Reading an antibody interface on a bacterial DUF2384 domain

The target is a DUF2384 domain-containing protein from bacteria, and the binder is an antibody Fv.

Target: MFYANWTEEIIPALGNKTPRQALMTEKGRRAVIELLKTYEHDETRRVRDQGGEPSDFGFLWERLGLVRE
Starting binder, heavy then light chain: VH: EVQLLESGGGLVQPGGSLRLSCAASGFTFSLYYMAWVRQAPGKGLEWVSRINNKGDVIHYADSVKGRFTISRDNSKNTLYLQMNSLRAEDTAVYYCAGNSKYITIFGKNIYVYAYDHWGQGTLVTVSS VL: DIQMTQSPSSLSASVGDRVTITCRASQSILLDLAWYQQKPGKAPKLLIYKASSLQTGVPSRFSGSGSGTEFSLTISGLQPDDFATYYCQQDYSDPLTFGQGTKVEIK

In silico complex, binder last:
Amino acid sequence: MFYANWTEEIIPALGNKTPRQALMTEKGRRAVIELLKTYEHDETRRVRDQGGEPSDFGFLWERLGLVRE
Amino acid sequence: EVQLLESGGGLVQPGGSLRLSCAASGFTFSLYYMAWVRQAPGKGLEWVSRINNKGDVIHYADSVKGRFTISRDNSKNTLYLQMNSLRAEDTAVYYCAGNSKYITIFGKNIYVYAYDHWGQGTLVTVSS
Amino acid sequence: DIQMTQSPSSLSASVGDRVTITCRASQSILLDLAWYQQKPGKAPKLLIYKASSLQTGVPSRFSGSGSGTEFSLTISGLQPDDFATYYCQQDYSDPLTFGQGTKVEIK
């Protein structure tokens, strides 16, 4: 059962690497963190503009072993 | 073919009013977030206002807040900008711009406020 | 408000050159940055959104990079069609703001 396909997908913003691959370097790790923060920010903005309940991205942080900085 | 056509620009005295219109075609207008962006002659781009697809979430630049009103009529595929209390510094080409960019996260479309559709612009000149 | 500062204000380059334009935000905007090209008398054209995503129909010689407060637009193998003014724009928070522009002239 997939809970988040994003962690296994090739992501252009990560230099065409998966999040797992990007995490192998400090530069890549920072890029993954920035991307997750961007998604959370944009979701907050979507809820402000569209209404509804905000999605929780905490699962992605946990699955990748990351902590919000 | 996606088209945005502005109209209603012209010469007006300081303190006057104009109403700009932007007629949209070739796409489902009611799904688009819309904006007005202006450019003074020889200068850079300045965002003026944006409105969500339903018309119930609106934002303005501080320089126009209280004087300009953005609105839309989705049944007529038209975006509007009512400009009151015009000043010389409002002189610019006014562009209608549309936002169709989104990313999908957890089955939700999150709009990216990058404008991929632009009209040709309409010139507003505020001068004595 | 978030101030966007571009450098350089203008540059001259030859066909085939690699050019880089930078954009600095007054606070972190994460990846919420777009790049536009504008030719005289025309509306702007979107090139890059979300810092590095290439807009449909834009040549692959255009690329974007950066995050947080520092961003770059790179044109690899400059073409005569690339003579224009380039603007960055943040879409992180209202009011949305543009950089002042960078004019690229072909020698």

H: and L: mark the binder's heavy and light chains; residues without a prefix belong to the target. Numbers run sequentially along each chain. Poses and outcomes alike are a model's in silico predictions, and nothing here has been measured.

The site is mostly helical and rich in charge. Acids (E34, D42, E43, D49) alternate with bases (K37, R45, R46, R48), while F2, Y3, W6 and F57 offer an aromatic patch. At the start, H:Y33 and H:R50 reach D49, H:K108 pairs with E43, and L:L30 and L:L31 lie over K37, L35 and T38. Each design below changes the working design, meaning the best so far.

1. H:Y33D + H:T104D. In CDR-H1, H:Y33 lies against D49 and hydrogen-bonds to Q50. In CDR-H3, H:T104 has no steady contact. Tell me plainly whether this pair helps or harms the binder's predicted binding.
Result: Helps, the model predicts, and both changes are carried forward. H:D33 only grazes Q50, and H:D104 still touches nothing steadily. H:I105 gains W6, but H:K108 loses its bond to S55. These contacts don't explain the gain.

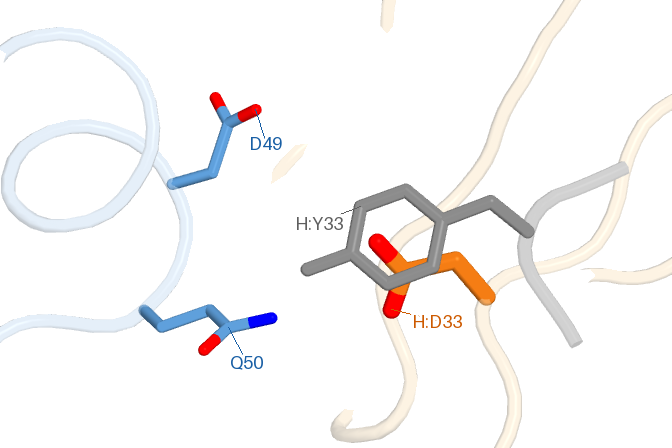
H:Y33D beside D49 and Q50, with the old side chain gray, the new one orange and the target blue. Each close-up shows one of several predicted models, with close polar atoms joined by dashes; the text counts only contacts that most of the models share.

2. H:N109D + L:S93R. H:N109, in CDR-H3, brushes E43 and R46; L:S93, in CDR-L3, brushes R45. Does this design outperform the working design at predicted binding?
Result: No, it is predicted to underperform, so the working design stays. Both new residues graze the same neighbours. One likely reason is that L:R93 brings a positive charge towards R45, which is also positive.

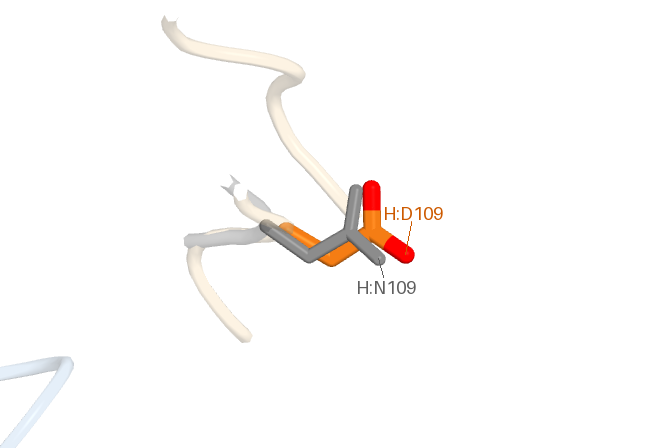
H:N109D, with no target residue close enough to be drawn.

3. H:R50I + H:F106L + H:Y113L + L:L31D. H:R50 (CDR-H2) salt-bridges D49. H:F106 (CDR-H3) packs among Y3, A4, W6, F59 and L60. H:Y113 (CDR-H3) packs on R45 and D49 and hydrogen-bonds to D49. L:L31 (CDR-L1) covers L35 and T38. How is predicted binding affected?
Result: Negatively, and by a large margin; none of the four is kept. The model offers no trustworthy pose, so new contacts can't be read. Perhaps the loss of polar partners for D49 matters, since neither isoleucine nor leucine can replace them, but the four changes can't be separated.

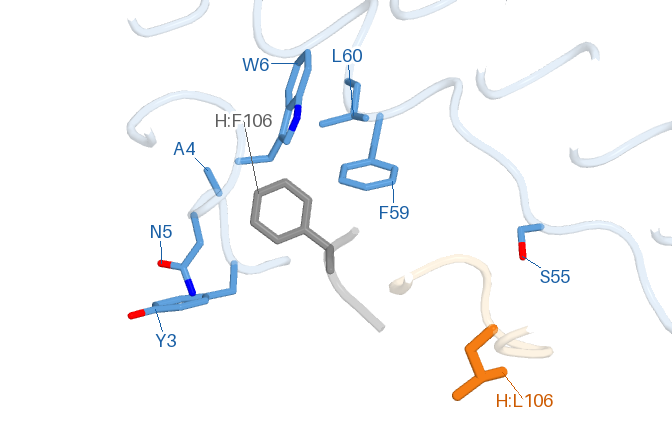
H:F106L laid onto the earlier design's pose, near Y3, A4, N5, W6, S55, F59 and L60.

4. H:D33E + L:D32P. H:D33 grazes Q50, while L:D32, in CDR-L1, sits near D42, acid beside acid. Does this pair weaken or strengthen predicted binding to the target?
Result: Weakens it, by a large predicted margin, and the working design stands. The pose shifts. H:E33 salt-bridges R48 but sits near the like-charged D49, and L:P32 only grazes H41. H:R50 loses its salt bridge with D49, and H:V57 and H:I105 lose packing. The new salt bridge probably doesn't repay those losses.

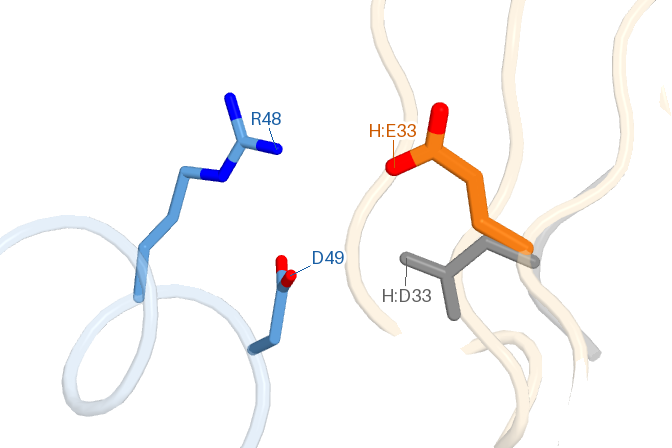
H:D33E near R48 and D49, with the old binder laid onto the new pose.

5. H:Y102F + L:D32G. H:Y102, in CDR-H3, grazes Q50; L:D32 is still the acid near D42. How would these changes alter the binder's engagement with the target?
Result: They are predicted to weaken it, and neither is kept. H:F102 and L:G32 make no steady contact. H:K108 gains a bond to S55, but H:F106 loses F59 and L:L30 loses H41. Glycine has no side chain to offer the target, which may contribute.

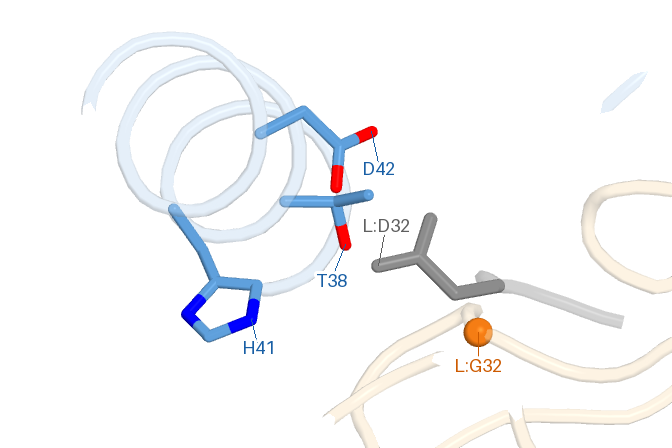
L:D32G near T38, H41 and D42.

6. L:L30I + L:S93G. L:L30, in CDR-L1, packs on E34, K37, T38 and H41; L:S93 brushes R45. Where does this design land relative to the working design?
Result: Far below it, by prediction, so both changes are dropped. No reliable pose comes back. Isoleucine is as greasy as leucine and similar in size, so the old contacts don't explain so large a drop.

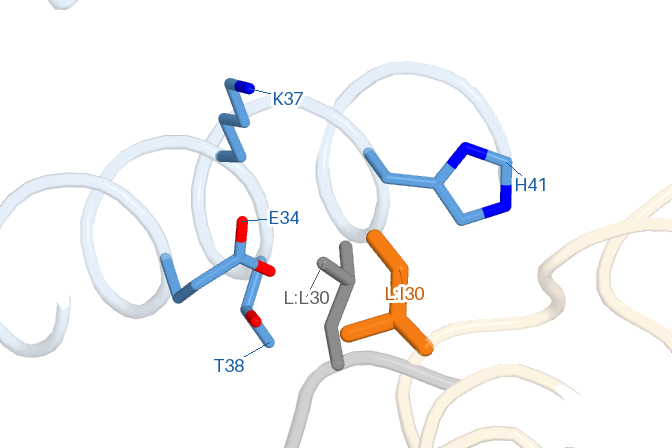
L:L30I near E34, K37, T38 and H41.

7. H:V112I + L:D32E. H:V112, in CDR-H3, has no steady contact, and L:D32 sits near D42. Tell me plainly whether this pair helps or harms predicted binding.
Result: Helps, the model says, and both changes join the working design. L:E32 now packs on T38 and H41, though still near D42; H:I112 touches nothing steadily. H:Y102 gains a bond to D42, while L:D94 loses its salt bridge with R45. Glutamate's extra length plausibly lets it reach what aspartate could not.

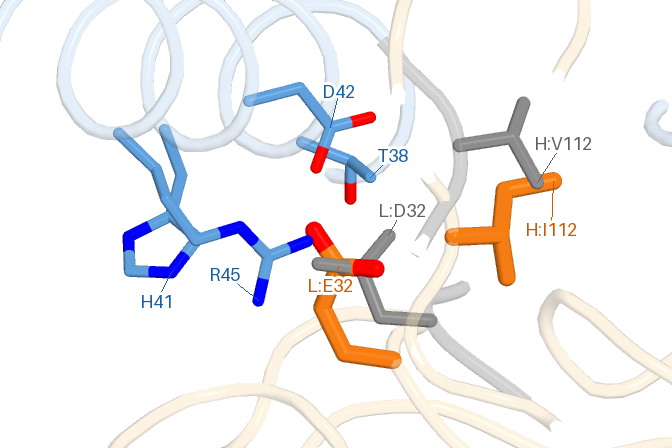
L:D32E and H:V112I near T38, H41, D42 and R45.

8. H:Y102S + H:F106L + L:L30I + L:E32Y. H:Y102 hydrogen-bonds to D42, H:F106 packs on Y3, S55, F57 and F59, L:L30 packs on K37, T38 and H41, and L:E32 packs on T38 and H41. Does this design outperform the working design?
Result: No, it is predicted to underperform badly, and nothing is carried forward. The pose can't be trusted. Leucine at H:106 has no aromatic ring to set against Y3, F57 and F59, a possible factor among four.

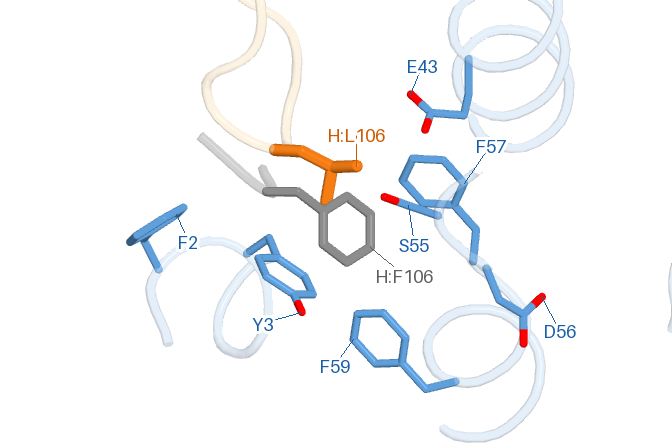
H:F106L near F2, Y3, E43, S55, D56, F57 and F59.

9. H:D33Y + H:I105N + H:F106Y + L:L30I. H:D33 has no steady contact. H:I105 packs on Y3, W6, F57 and L60, H:F106 on Y3, S55, F57 and F59, and L:L30 on K37, T38 and H41. How is predicted binding affected by all four?
Result: Positively, and all four are carried forward. H:Y33 packs on D49 and bonds to D49 and Q50. H:Y106 packs on Y3, W6 and E9 and bonds to E9. L:I30 keeps its predecessor's contacts, while H:N105 has none that are steady. H:D104 now bonds to Y3, though H:R50 loses its salt bridge with D49. Tyrosine, able to pack and hydrogen-bond at once, may suit this mixed surface.

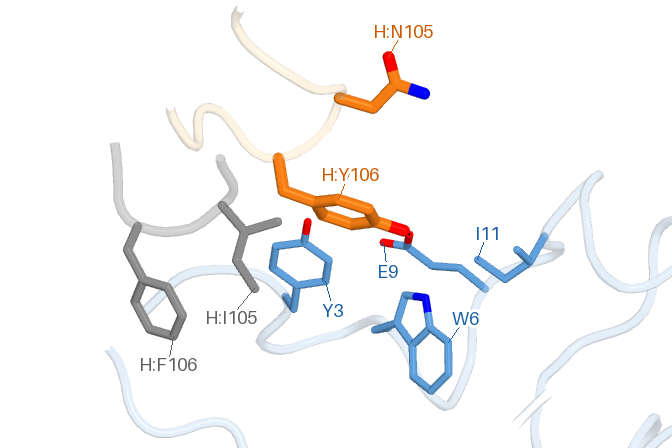
H:F106Y and H:I105N near Y3, W6, E9 and I11, with the old binder laid onto the new pose.

10. H:Y106L + H:I112L + H:Y113R + L:Y92L. H:Y106 packs on Y3, W6 and E9 and bonds to E9. H:I112 grazes R45. H:Y113 packs on R45 and bonds to D49. L:Y92, in CDR-L3, packs on H41, and its backbone bonds there too. Do these changes weaken or strengthen predicted binding?
Result: They weaken it greatly, by prediction, and the working design is unchanged. No dependable pose emerges. Leucine at H:106 can't hydrogen-bond to E9 through its side chain, which may be part of the cost.

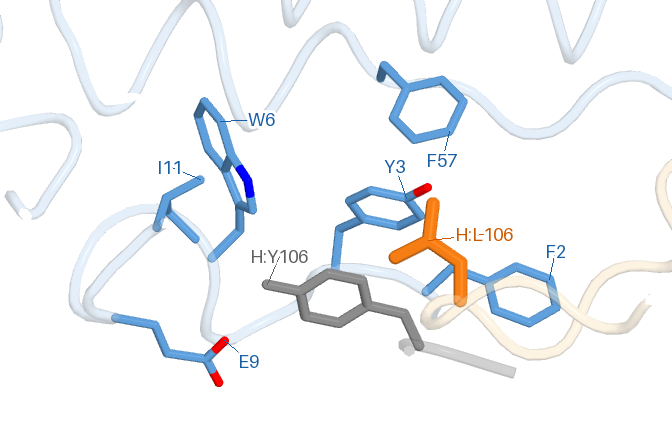
H:Y106L laid onto the earlier design's pose, near F2, Y3, W6, E9, I11 and F57.

11. H:D104W + H:N109Q + L:S28Y + L:D91V. H:D104 hydrogen-bonds to Y3, H:N109 grazes R46, and L:S28 (CDR-L1) grazes E34. L:D91 (CDR-L3) salt-bridges R45, and its backbone bonds there as well. How would this set change the binder's engagement?
Result: It is predicted to weaken engagement severely, and the set is discarded. The new contacts are unreadable. Uncharged valine can't keep the salt bridge with R45, a likely but unisolated loss.

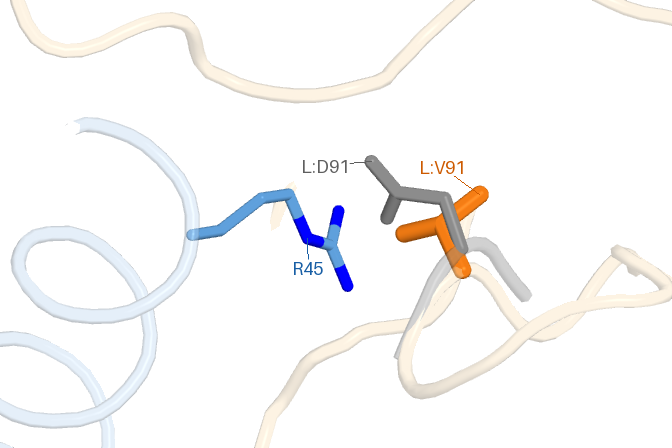
L:D91V near R45.

12. H:Y33T + H:V57L + H:D104Y + H:Y113N. H:Y33 packs on D49 and bonds to D49 and Q50. H:V57 (CDR-H2) grazes R48 and D49, H:D104 bonds to Y3, and H:Y113 packs on R45 and bonds to D49. Where does this design land?
Result: Far below the working design, the model predicts, so that design stays. Again the pose is unreliable. Threonine and asparagine are smaller than the tyrosines they replace and probably cover less of the surface.

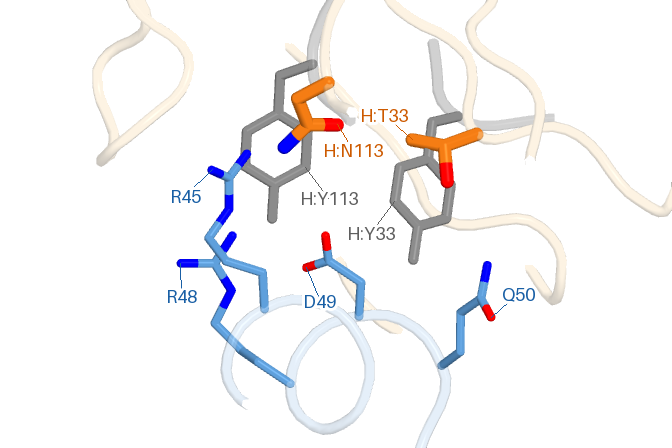
H:Y113N and H:Y33T near R45, R48, D49 and Q50.

13. L:P95L + L:L96Y. Both positions are in CDR-L3, and neither old residue has a steady contact. Tell me plainly whether this pair helps or harms predicted binding.
Result: Helps, by the model's estimate, and both changes are kept. L:L95 still touches nothing steadily, and L:Y96 merely grazes R45. Elsewhere H:V57 packs on D49 and H:K108 bonds to S55, while H:Y111 loses R45 and R46. The direct contacts don't account for the gain.

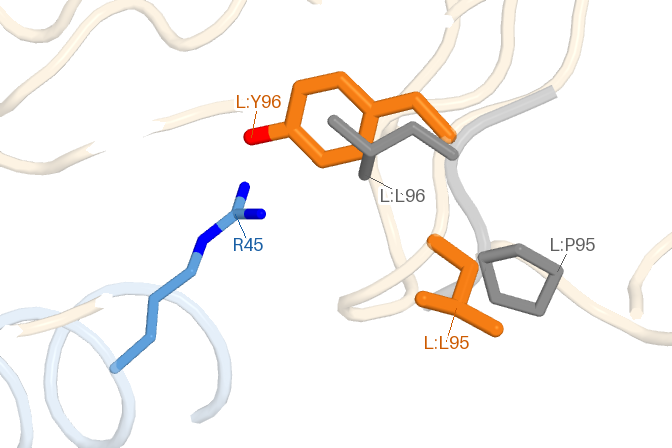
L:L96Y and L:P95L near R45.

14. H:D104T + H:Y106F + H:K108R + L:S52T. H:D104 bonds to and packs on Y3. H:Y106 packs on Y3, W6 and E9 and bonds to E9. H:K108 salt-bridges E43, bonds to S55 and packs on F2 and Y3. L:S52 (CDR-L2) grazes A13. Does this design outperform the working design?
Result: No, it is predicted to underperform, and none of the four is kept. H:T104 has no steady contact, H:F106 keeps only Y3, H:R108 is left near the like-charged R46, and L:T52 still grazes A13. Phenylalanine lacks tyrosine's hydroxyl, which fits the lost bond to E9.

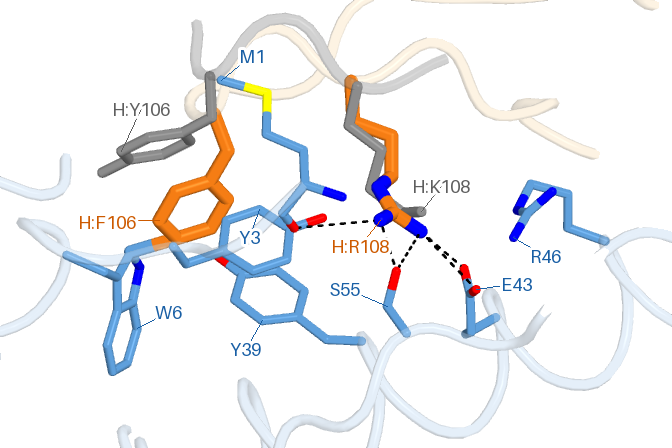
H:K108R and H:Y106F near M1, Y3, W6, Y39, E43, R46 and S55.

15. H:Y113W + L:L31S. H:Y113 packs on R45. L:L31 packs on L35 and T38, and its backbone bonds to T38. How is predicted binding affected?
Result: Negatively, and strongly; the working design stays. H:W113 still packs on R45. L:S31 keeps T38 but loses L35, and L:D91 loses its salt bridge with R45. Serine is small and polar, so it likely covers L35 poorly.

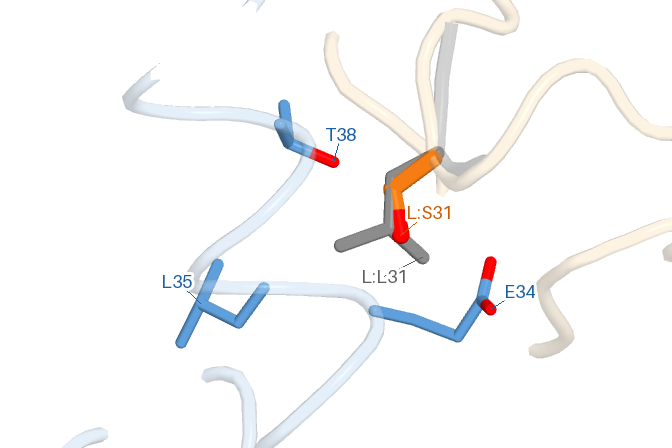
L:L31S near E34, L35 and T38.

16. H:D104M + H:Y111H + L:Y92R + L:D94S. H:D104 bonds to and packs on Y3, and H:Y111 (CDR-H3) grazes Q50. L:Y92 packs on H41, with a backbone bond there, and L:D94 (CDR-L3) salt-bridges R48. Do these changes weaken or strengthen predicted binding?
Result: They weaken it by a large predicted margin, and all are rejected. No pose can be relied on. Neutral serine can't replace the aspartate's salt bridge with R48, one plausible cost among several.

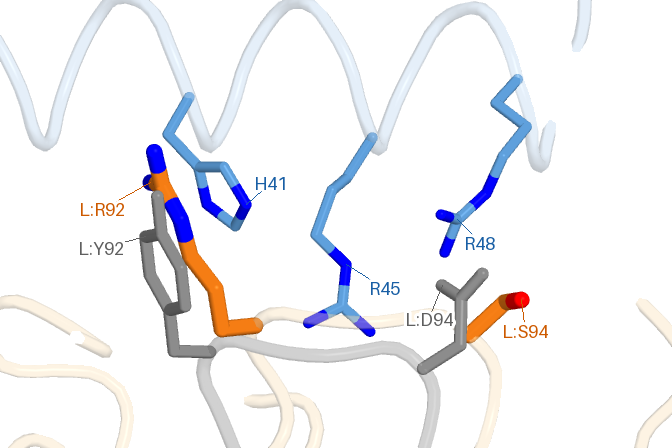
L:Y92R and L:D94S near H41, R45 and R48.

17. H:K108D + L:Y92F. H:K108 salt-bridges E43, bonds to S55 and packs on F2 and Y3. L:Y92 packs on H41, and its backbone bonds there. How would this pair change the binder's engagement?
Result: It is predicted to weaken engagement greatly, and neither change is kept. L:F92 preserves both contacts with H41, but H:D108 has no steady contact, and H:Y106 loses its bond to E9. An acid can't form a salt bridge with E43, so the reversed charge is the likelier culprit.

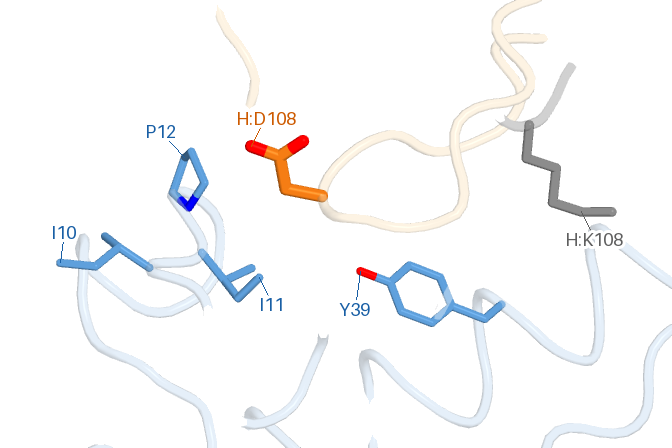
H:K108D near I10, I11, P12 and Y39, with the old binder laid onto the new pose.

18. H:R50E + L:L31T. H:R50 now sits near R48, base beside base. L:L31 packs on L35 and T38, with a backbone bond to T38. Where does this design land relative to the working design?
Result: Below it, by prediction, so neither change is adopted. H:E50 makes no steady contact. L:T31 bonds to T38 through both backbone and side chain but loses the packing on L35 and T38. That lost greasy cover may outweigh the added bond.

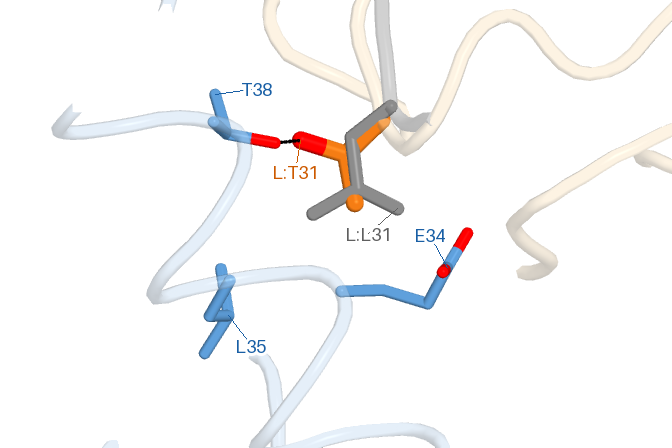
L:L31T near E34, L35 and T38.

The best design overall is the one reached at number 13, predicted to bind far better than the start. It carries H:T104D, H:I105N, H:F106Y, H:V112I, L:L30I, L:D32E, L:P95L and L:L96Y, with H:Y33 restored.

Final binder, heavy then light chain: VH: EVQLLESGGGLVQPGGSLRLSCAASGFTFSLYYMAWVRQAPGKGLEWVSRINNKGDVIHYADSVKGRFTISRDNSKNTLYLQMNSLRAEDTAVYYCAGNSKYIDNYGKNIYIYAYDHWGQGTLVTVSS VL: DIQMTQSPSSLSASVGDRVTITCRASQSIILELAWYQQKPGKAPKLLIYKASSLQTGVPSRFSGSGSGTEFSLTISGLQPDDFATYYCQQDYSDLYTFGQGTKVEIK

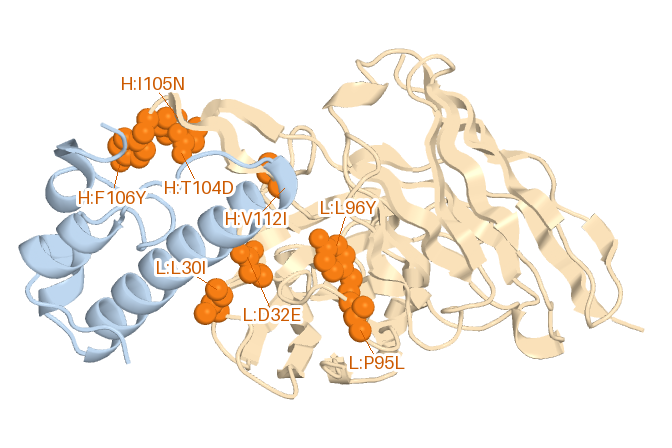
The whole final complex, target pale blue and binder pale orange, with side chains that differ from the start as orange spheres.

What this target wants from a binder

The predictions favor an aromatic side chain at H:106, against Y3 and W6. Tyrosine also reaches E9, and every design with leucine there falls, though always in company. They favor a base at H:108 to face E43: lysine holds that place, and both arginine and aspartate appear in losing sets.

At H:33, tyrosine engages D49 and Q50. Aspartate also appears in a winning pair, so tyrosine isn't the only option. Tyrosine at H:113 suits R45; leucine, arginine, asparagine and tryptophan all appear in losing sets. Aspartate at H:104 can bond to Y3, and no replacement tried there is kept.

On the light chain, keep a greasy residue at L:31 over L35 and T38; aspartate, serine and threonine all sit in losing designs. L:30 is less clear, since isoleucine appears in both winning and losing sets. Glutamate at L:32 packs on H41 and can pair with R45. Acids at L:91 and L:94 answer R45 and R48, L:K50 answers D42, and L:Y92 covers H41.

Avoid swapping charged partners for neutral or like-charged ones, and avoid trimming the side chains that cover the surface. Most changes were made together, so these are leanings to test one at a time, not settled rules.